The target is a bacterial DUF2787 domain-containing protein: MNIIQYQALTLPADFYELLKMHAKDYQTQEVRFITLNFADPDYNAERGGFHPVEIGLSRQGDAWALSYFTDFAFYGRVMPELEREIDVHFQAQEVYSTFYGTRPLREVAGLVLLLLKNFLSYVAIDAYVVKVQAH

The starting design is a 73-residue minibinder: RREFTLKDIYILIKNPLDWAIALLSVHRDFLKEDLKESKDEEERRKLKEEIALAEEGIEGFKELKKELLEAFK

In silico complex, binder last:
Amino acid sequence: MNIIQYQALTLPADFYELLKMHAKDYQTQEVRFITLNFADPDYNAERGGFHPVEIGLSRQGDAWALSYFTDFAFYGRVMPELEREIDVHFQAQEVYSTFYGTRPLREVAGLVLLLLKNFLSYVAIDAYVVKVQAH
Amino acid sequence: RREFTLKDIYILIKNPLDWAIALLSVHRDFLKEDLKESKDEEERRKLKEEIALAEEGIEGFKELKKELLEAFK
């Protein structure tokens, strides 16, 4: 599986290897989009846990491009609901956060790299059940 | 369910502190940019108050992180 190296920001090599490992068997001829969902089955609003992560890959010819990286959290005091906490849009080069809204990627690049580093460390300690969907 | 090593526990404490410091620092920096553009005295007062709170939070998390790193030596 070939994932196009993101040009606007150098991402960890382990991130690409993780995506390839999970997505390689889902790239059949008709598939246009792959979604990887990393979820902690024990995460809930009261106990906490590892925030779910979803990553989108879009087909570009014979290769795949990063589409988004979304971290979710329970939000709300009375009726907690799972909502986007950080949403990285790779093609638009924009990052949404509940804390500052949408900003250009270049303004929050350090935050994105830390987000990925922490995510990869949680993968390494087996925090998630991974679900892959092809569309 | 996985059993966590001492190193794993350290990561589970350190990573949220690193994240909180980084996110709050980005928030403070954006508030400072807003302050540079603001001309309304009431808005400027509120922005300065928010910046001070953010900086106090950043320092608090940095001190806690320093104490935890020392405890894990």

The site combines a hydrophobic stretch of the target (Ile86, Phe99, Tyr100, Val108, Leu111, Leu114 and Leu115), a polar spot at Asn118 and Ser121, and a smaller patch formed by Phe50, Tyr122 and Ile125. The binder's first helix spans all three, placing Trp19, Leu23, Val26 and Phe30 along the stretch, Asn15 at the polar spot and Leu12 on the patch. All structures and binding outcomes here come from prediction, and none is measured. Each mutant is compared with the template, the best design up to that point.

## Mutant 1: N15K and L23I

Together, N15K and L23I are computed to be strongly unfavorable. Binder Asn15 makes side-chain hydrogen bonds to target Asn118 and Ser121. Lysine loses both, keeping the backbone bond, and brings a positive charge near target Lys117. Binder Ile23 retains leucine's contacts, so position 15 is the likelier cause.

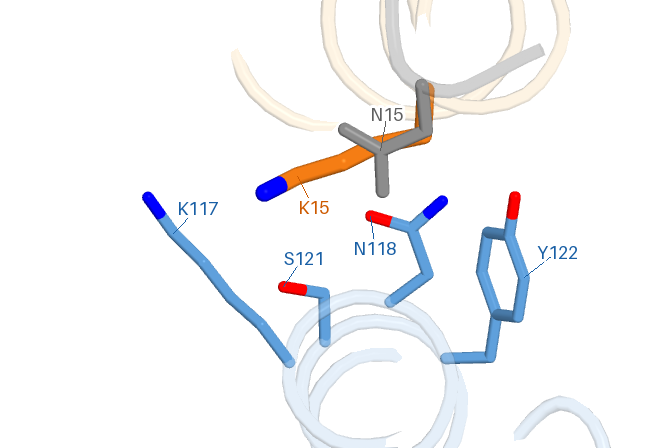
N15K beside target Lys117, Asn118 and Ser121, with the old side chain gray, the new one orange and target residues blue. Dashes in these pictures mark polar contacts in a single prediction; a bond that most other predictions lack is treated as absent in the text.

## Mutant 2: W19E and A52K

The pairing of W19E with A52K is computed to be unfavorable. Binder Trp19 rests against target Ile86, Leu111, Leu114 and Leu115. Glutamate gives up the first two and gains a hydrogen bond to Asn118, probably poor compensation for placing a charge among hydrophobic side chains. Position 52, on the binder's second helix, makes no lasting contact either way.

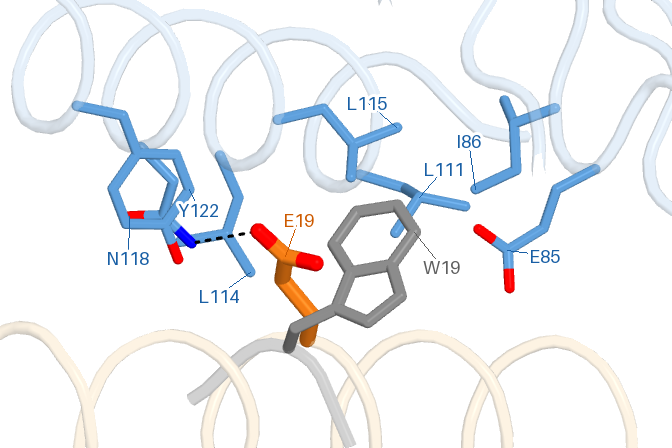
W19E among target Ile86, Leu111, Leu114, Leu115 and Asn118.

## Mutant 3: R2I and A22W

R2I with A22W is computed to be highly unfavorable. The mutant cannot be placed reliably on the target, so its contacts are unknown. In the template, binder Arg2 hydrogen-bonds to the backbone of target Ile125, while Ala22 just grazes target Leu111 and Leu114. Isoleucine cannot make that side-chain bond, and tryptophan may be too large for the space.

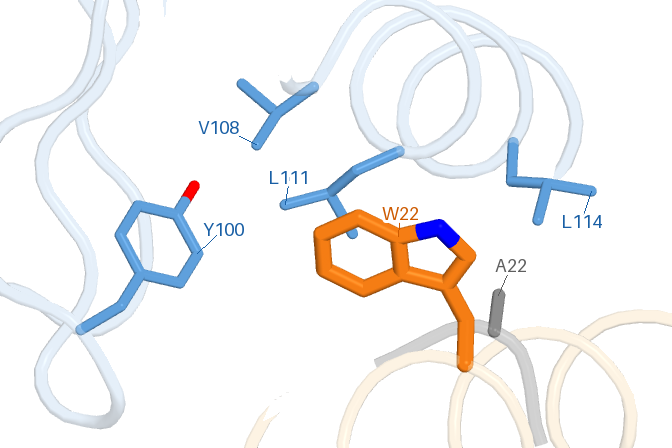
A22W near target Leu111 and Leu114.

## Mutant 4: L12I and L64Q

The substitutions L12I and L64Q are computed to be favorable, and both enter the template. Binder Ile12 stays on target Phe50 and Ile125 but leaves Tyr122, and position 64 in the second helix remains without a stable partner. Elsewhere, binder Arg2 now lies against target Asp126 and Ala127. Isoleucine's branching may suit the patch, but the contacts do not clearly explain the gain or assign it to either substitution.

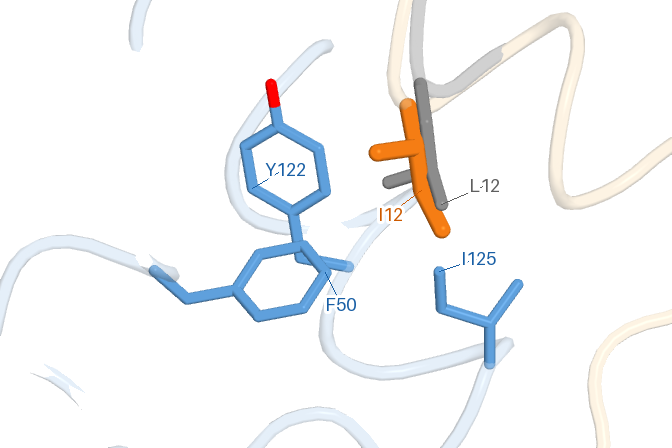
L12I with target Phe50, Tyr122 and Ile125.

## Mutant 5: R2Y and L23Y

Introducing two tyrosines, R2Y and L23Y, is computed to be unfavorable. In the binder's N-terminal loop, Arg2 forms a salt bridge with target Asp40 and hydrogen bonds to the backbone of Asp126 and Ala127, whereas Tyr2 only leans on Asp126. Binder Tyr23 adds contacts with target Ile86 and Tyr100 and a hydrogen bond to Ser97. Either the loop's losses outweigh these additions, it seems, or the larger ring fits poorly.

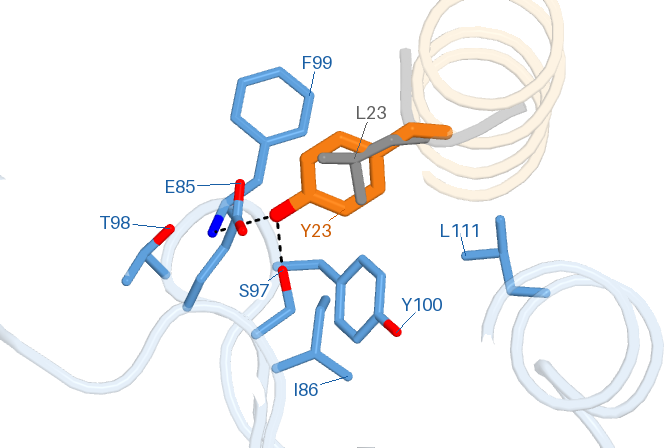
L23Y amid target Ile86, Ser97, Phe99, Tyr100 and Leu111.

## Mutant 6: E33Q and D34S

E33Q and D34S are computed to be roughly neutral, and the template is unchanged. Binder residue 33 only brushes target Arg103 in either form, and residue 34 has no persistent contact. These two charges on the first helix appear to contribute little.

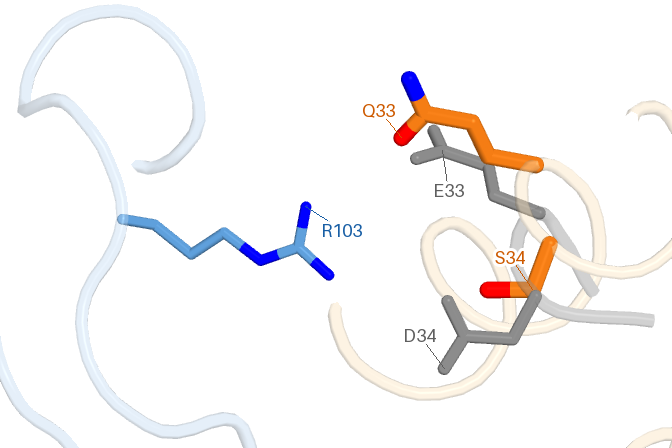
E33Q and D34S shown with target Arg103.

## Mutant 7: F4H and W19Y

For F4H with W19Y, the computed effect is unfavorable. Phe4 in the binder's loop covers target Phe50 and Ile125, while the more polar histidine scarcely reaches Ile125. Binder Tyr19 keeps most of tryptophan's partners but misses target Leu114. Both substitutions reduce hydrophobic coverage, so either could be responsible.

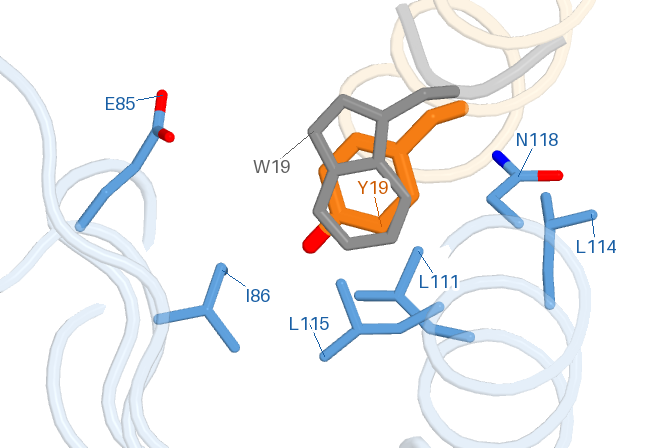
W19Y with target Ile86, Leu111, Leu114 and Leu115.

## Mutant 8: N15S and W19I

Combining N15S and W19I is computed to be very unfavorable. Binder Ser15 retains the backbone bond to target Asn118 but seems too short for the side-chain bonds to Asn118 and Ser121. Binder Ile19 loses target Ile86 and Leu111, as glutamate does, which suggests that this position needs reach as well as hydrophobicity.

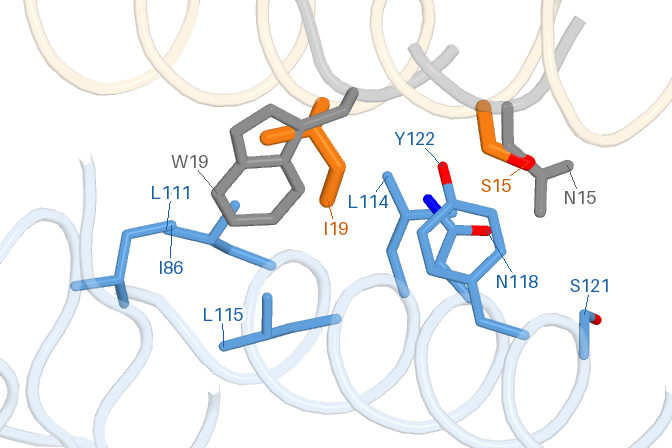
W19I and N15S facing target Ile86, Leu111, Asn118 and Ser121.

## Mutant 9: F4L and F30E

F4L plus F30E is computed to be unfavorable by a wide margin. Binder Phe30 nestles among target Tyr100, Arg103, Glu107 and Val108, but glutamate engages only Arg103, with which it forms a salt bridge. Binder Leu4 also withdraws from target Phe50 and nearly from Ile125. The new charge pair apparently cannot make up for the two missing rings.

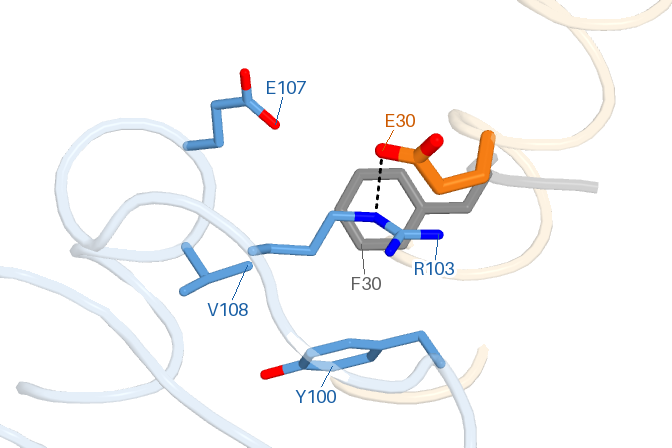
F30E near target Tyr100, Arg103, Glu107 and Val108.

## Mutant 10: N15E and F30W

The mutant carrying N15E and F30W is computed to be strongly unfavorable. Binder Glu15 gains a salt bridge to target Lys117 and still bonds to Ser121, but, like lysine and serine, it loses the side-chain bond to Asn118. Binder Trp30 contacts only target Arg103, perhaps because the larger ring cannot settle where phenylalanine does.

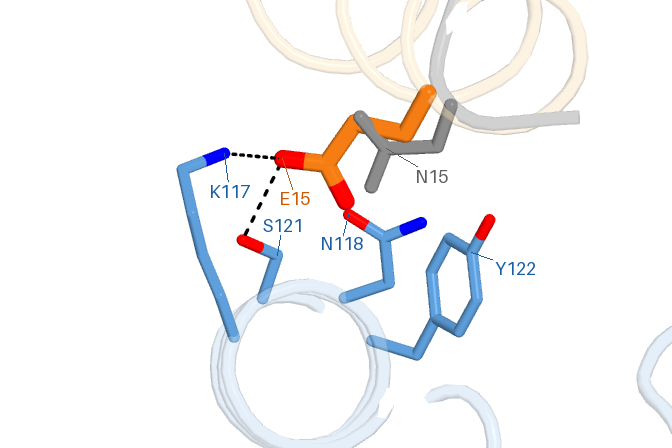
N15E beside target Lys117, Asn118, Ser121 and Tyr122.

## Mutant 11: I11F and H27F

I11F and H27F, both on the first helix, are computed to be unfavorable together. Binder Phe27 sits against target Phe99, which histidine only skims. However, binder Phe11 loses isoleucine's light contact with target Ser121 and Tyr122, and Asn15, a helical turn away, loses a hydrogen bond to target Asn118. Extra bulk at position 11 may disturb the polar spot.

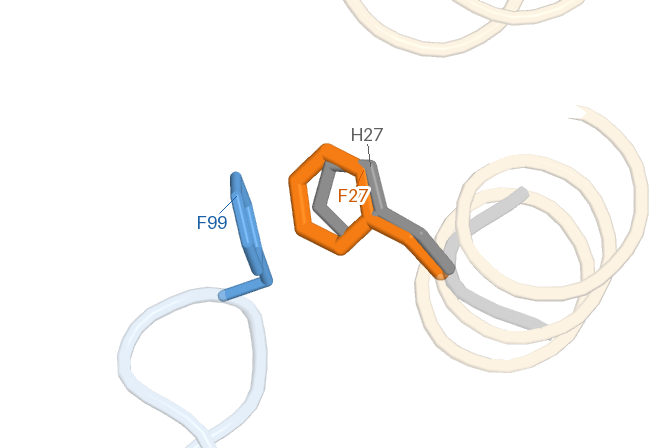
H27F next to target Phe99.

## Mutant 12: R2W and D34K

With R2W and D34K, the change is computed to be unfavorable. Binder Trp2 finds no stable partner, forfeiting arginine's salt bridge to target Asp40 and its bonds to the Asp126 and Ala127 backbone. Binder position 34 stays out of contact, so removing arginine from this acidic region is the more plausible cause.

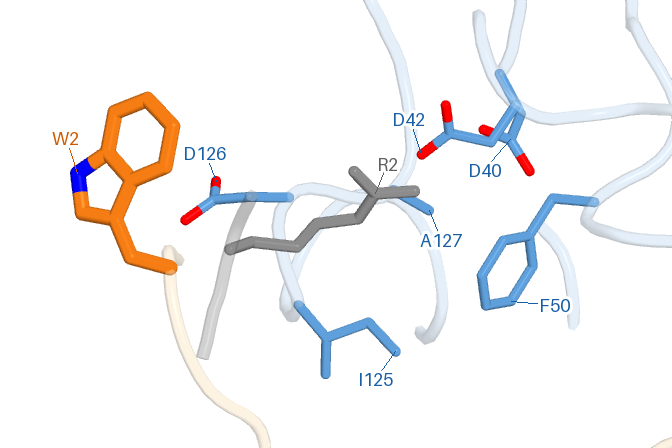
R2W with target Asp40, Asp42, Asp126 and Ala127.

## Mutant 13: L23I and H27Y

L23I paired with H27Y is computed to be favorable, and this mutant becomes the template. Binder Ile23 keeps target Phe99 and Leu111 and adds Tyr100, while binder Tyr27 turns histidine's marginal contact with Phe99 into steady packing. Fuller coverage of these neighboring aromatic residues probably helps, although the two contributions are not separated.

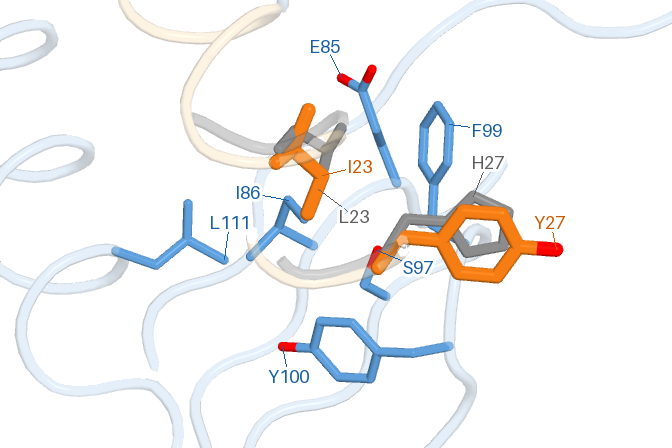
L23I and H27Y around target Phe99, Tyr100 and Leu111.

## Mutant 14: W19F and F30D

The computed result of W19F with F30D is highly unfavorable. Binder Phe19 picks up target Glu85 and Phe99 but abandons Leu114 and Leu115. Binder Asp30 trades all of phenylalanine's packing for a salt bridge to target Arg103. Between them, Ile23 loses target Tyr100 and Tyr27 loses target Phe99, suggesting that the disruption spreads along the helix.

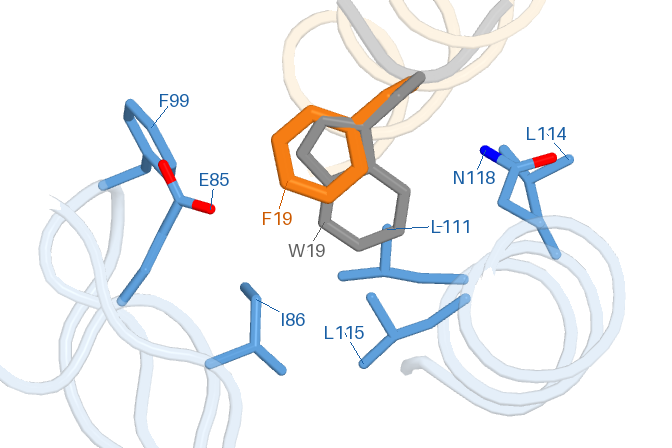
W19F among target Glu85, Ile86, Phe99, Leu111, Leu114 and Leu115.

## Mutant 15: I23L and Y27I

I23L and Y27I are computed to make little difference, so the template keeps Ile23 and Tyr27. Binder Leu23 drops the contact with target Tyr100, while binder Ile27 still meets Phe99. This suggests that covering Phe99 needs no aromatic ring, and that either leucine or isoleucine can serve at position 23.

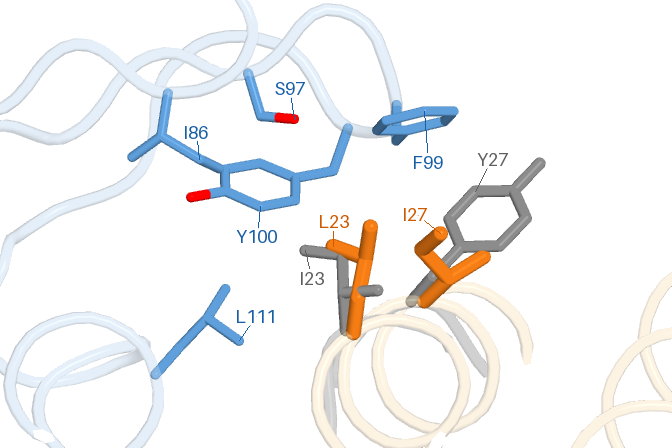
I23L and Y27I near target Phe99, Tyr100 and Leu111.

## Mutant 16: W19M and F30Q

Taken together, W19M and F30Q are computed to be unfavorable. Binder Met19 holds target Leu111, Leu114 and Leu115 but not Ile86, and binder Gln30 offers only a hydrogen bond to target Arg103. These flexible chains probably cover the surface less well than the rings they replace.

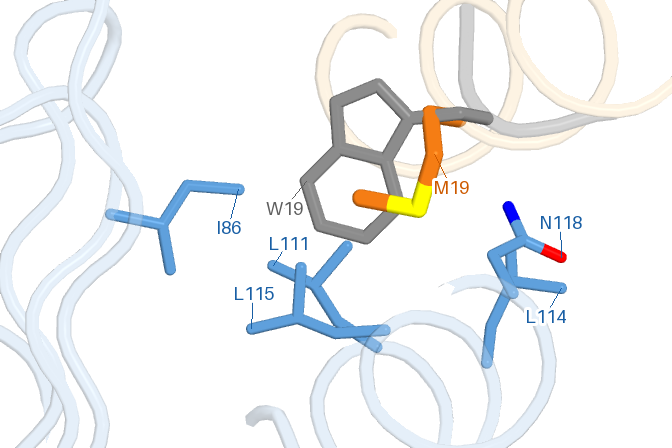
W19M with target Ile86, Leu111, Leu114 and Leu115.

## The best design and what the target favors

Mutant 13 is the best overall. It carries L12I, L23I, H27Y and L64Q, and its predicted binding is far more favorable than that of the starting design, with a confidently modelled interface.

Its sequence is: RREFTLKDIYIIIKNPLDWAIAILSVYRDFLKEDLKESKDEEERRKLKEEIALAEEGIEGFKEQKKELLEAFK

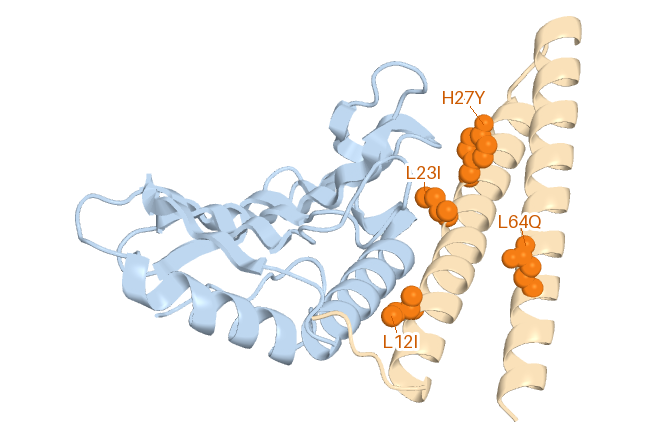
The final complex, with the target pale blue, the binder pale orange and the side chains that differ from the start as orange spheres.

The predictions favor a helix with a long hydrophobic face and one well-placed polar residue, Asn15, hydrogen-bonded to target Asn118 and Ser121. They prefer tryptophan at binder position 19, spanning target Ile86 and the three leucines, and phenylalanine at 30, against target Tyr100, Arg103, Glu107 and Val108. Between these, they favor isoleucine or leucine at 23 and a side chain at 27 that covers target Phe99, such as tyrosine or isoleucine. Toward the binder's N terminus, the preferred arrangement has Phe4 and Ile12 on target Phe50 and Ile125, with Arg2 paired to target Asp40 and Asp42.

Because the substitutions come in pairs, these preferences for single positions are inferences. The predictions argue against smaller side chains at 19, replacement of Arg2, Phe4, Asn15 or Phe30, and large rings at 11 or 22. Every mutant that trades the packing of Trp19 or Phe30 for a hydrogen bond or salt bridge is computed to be unfavorable.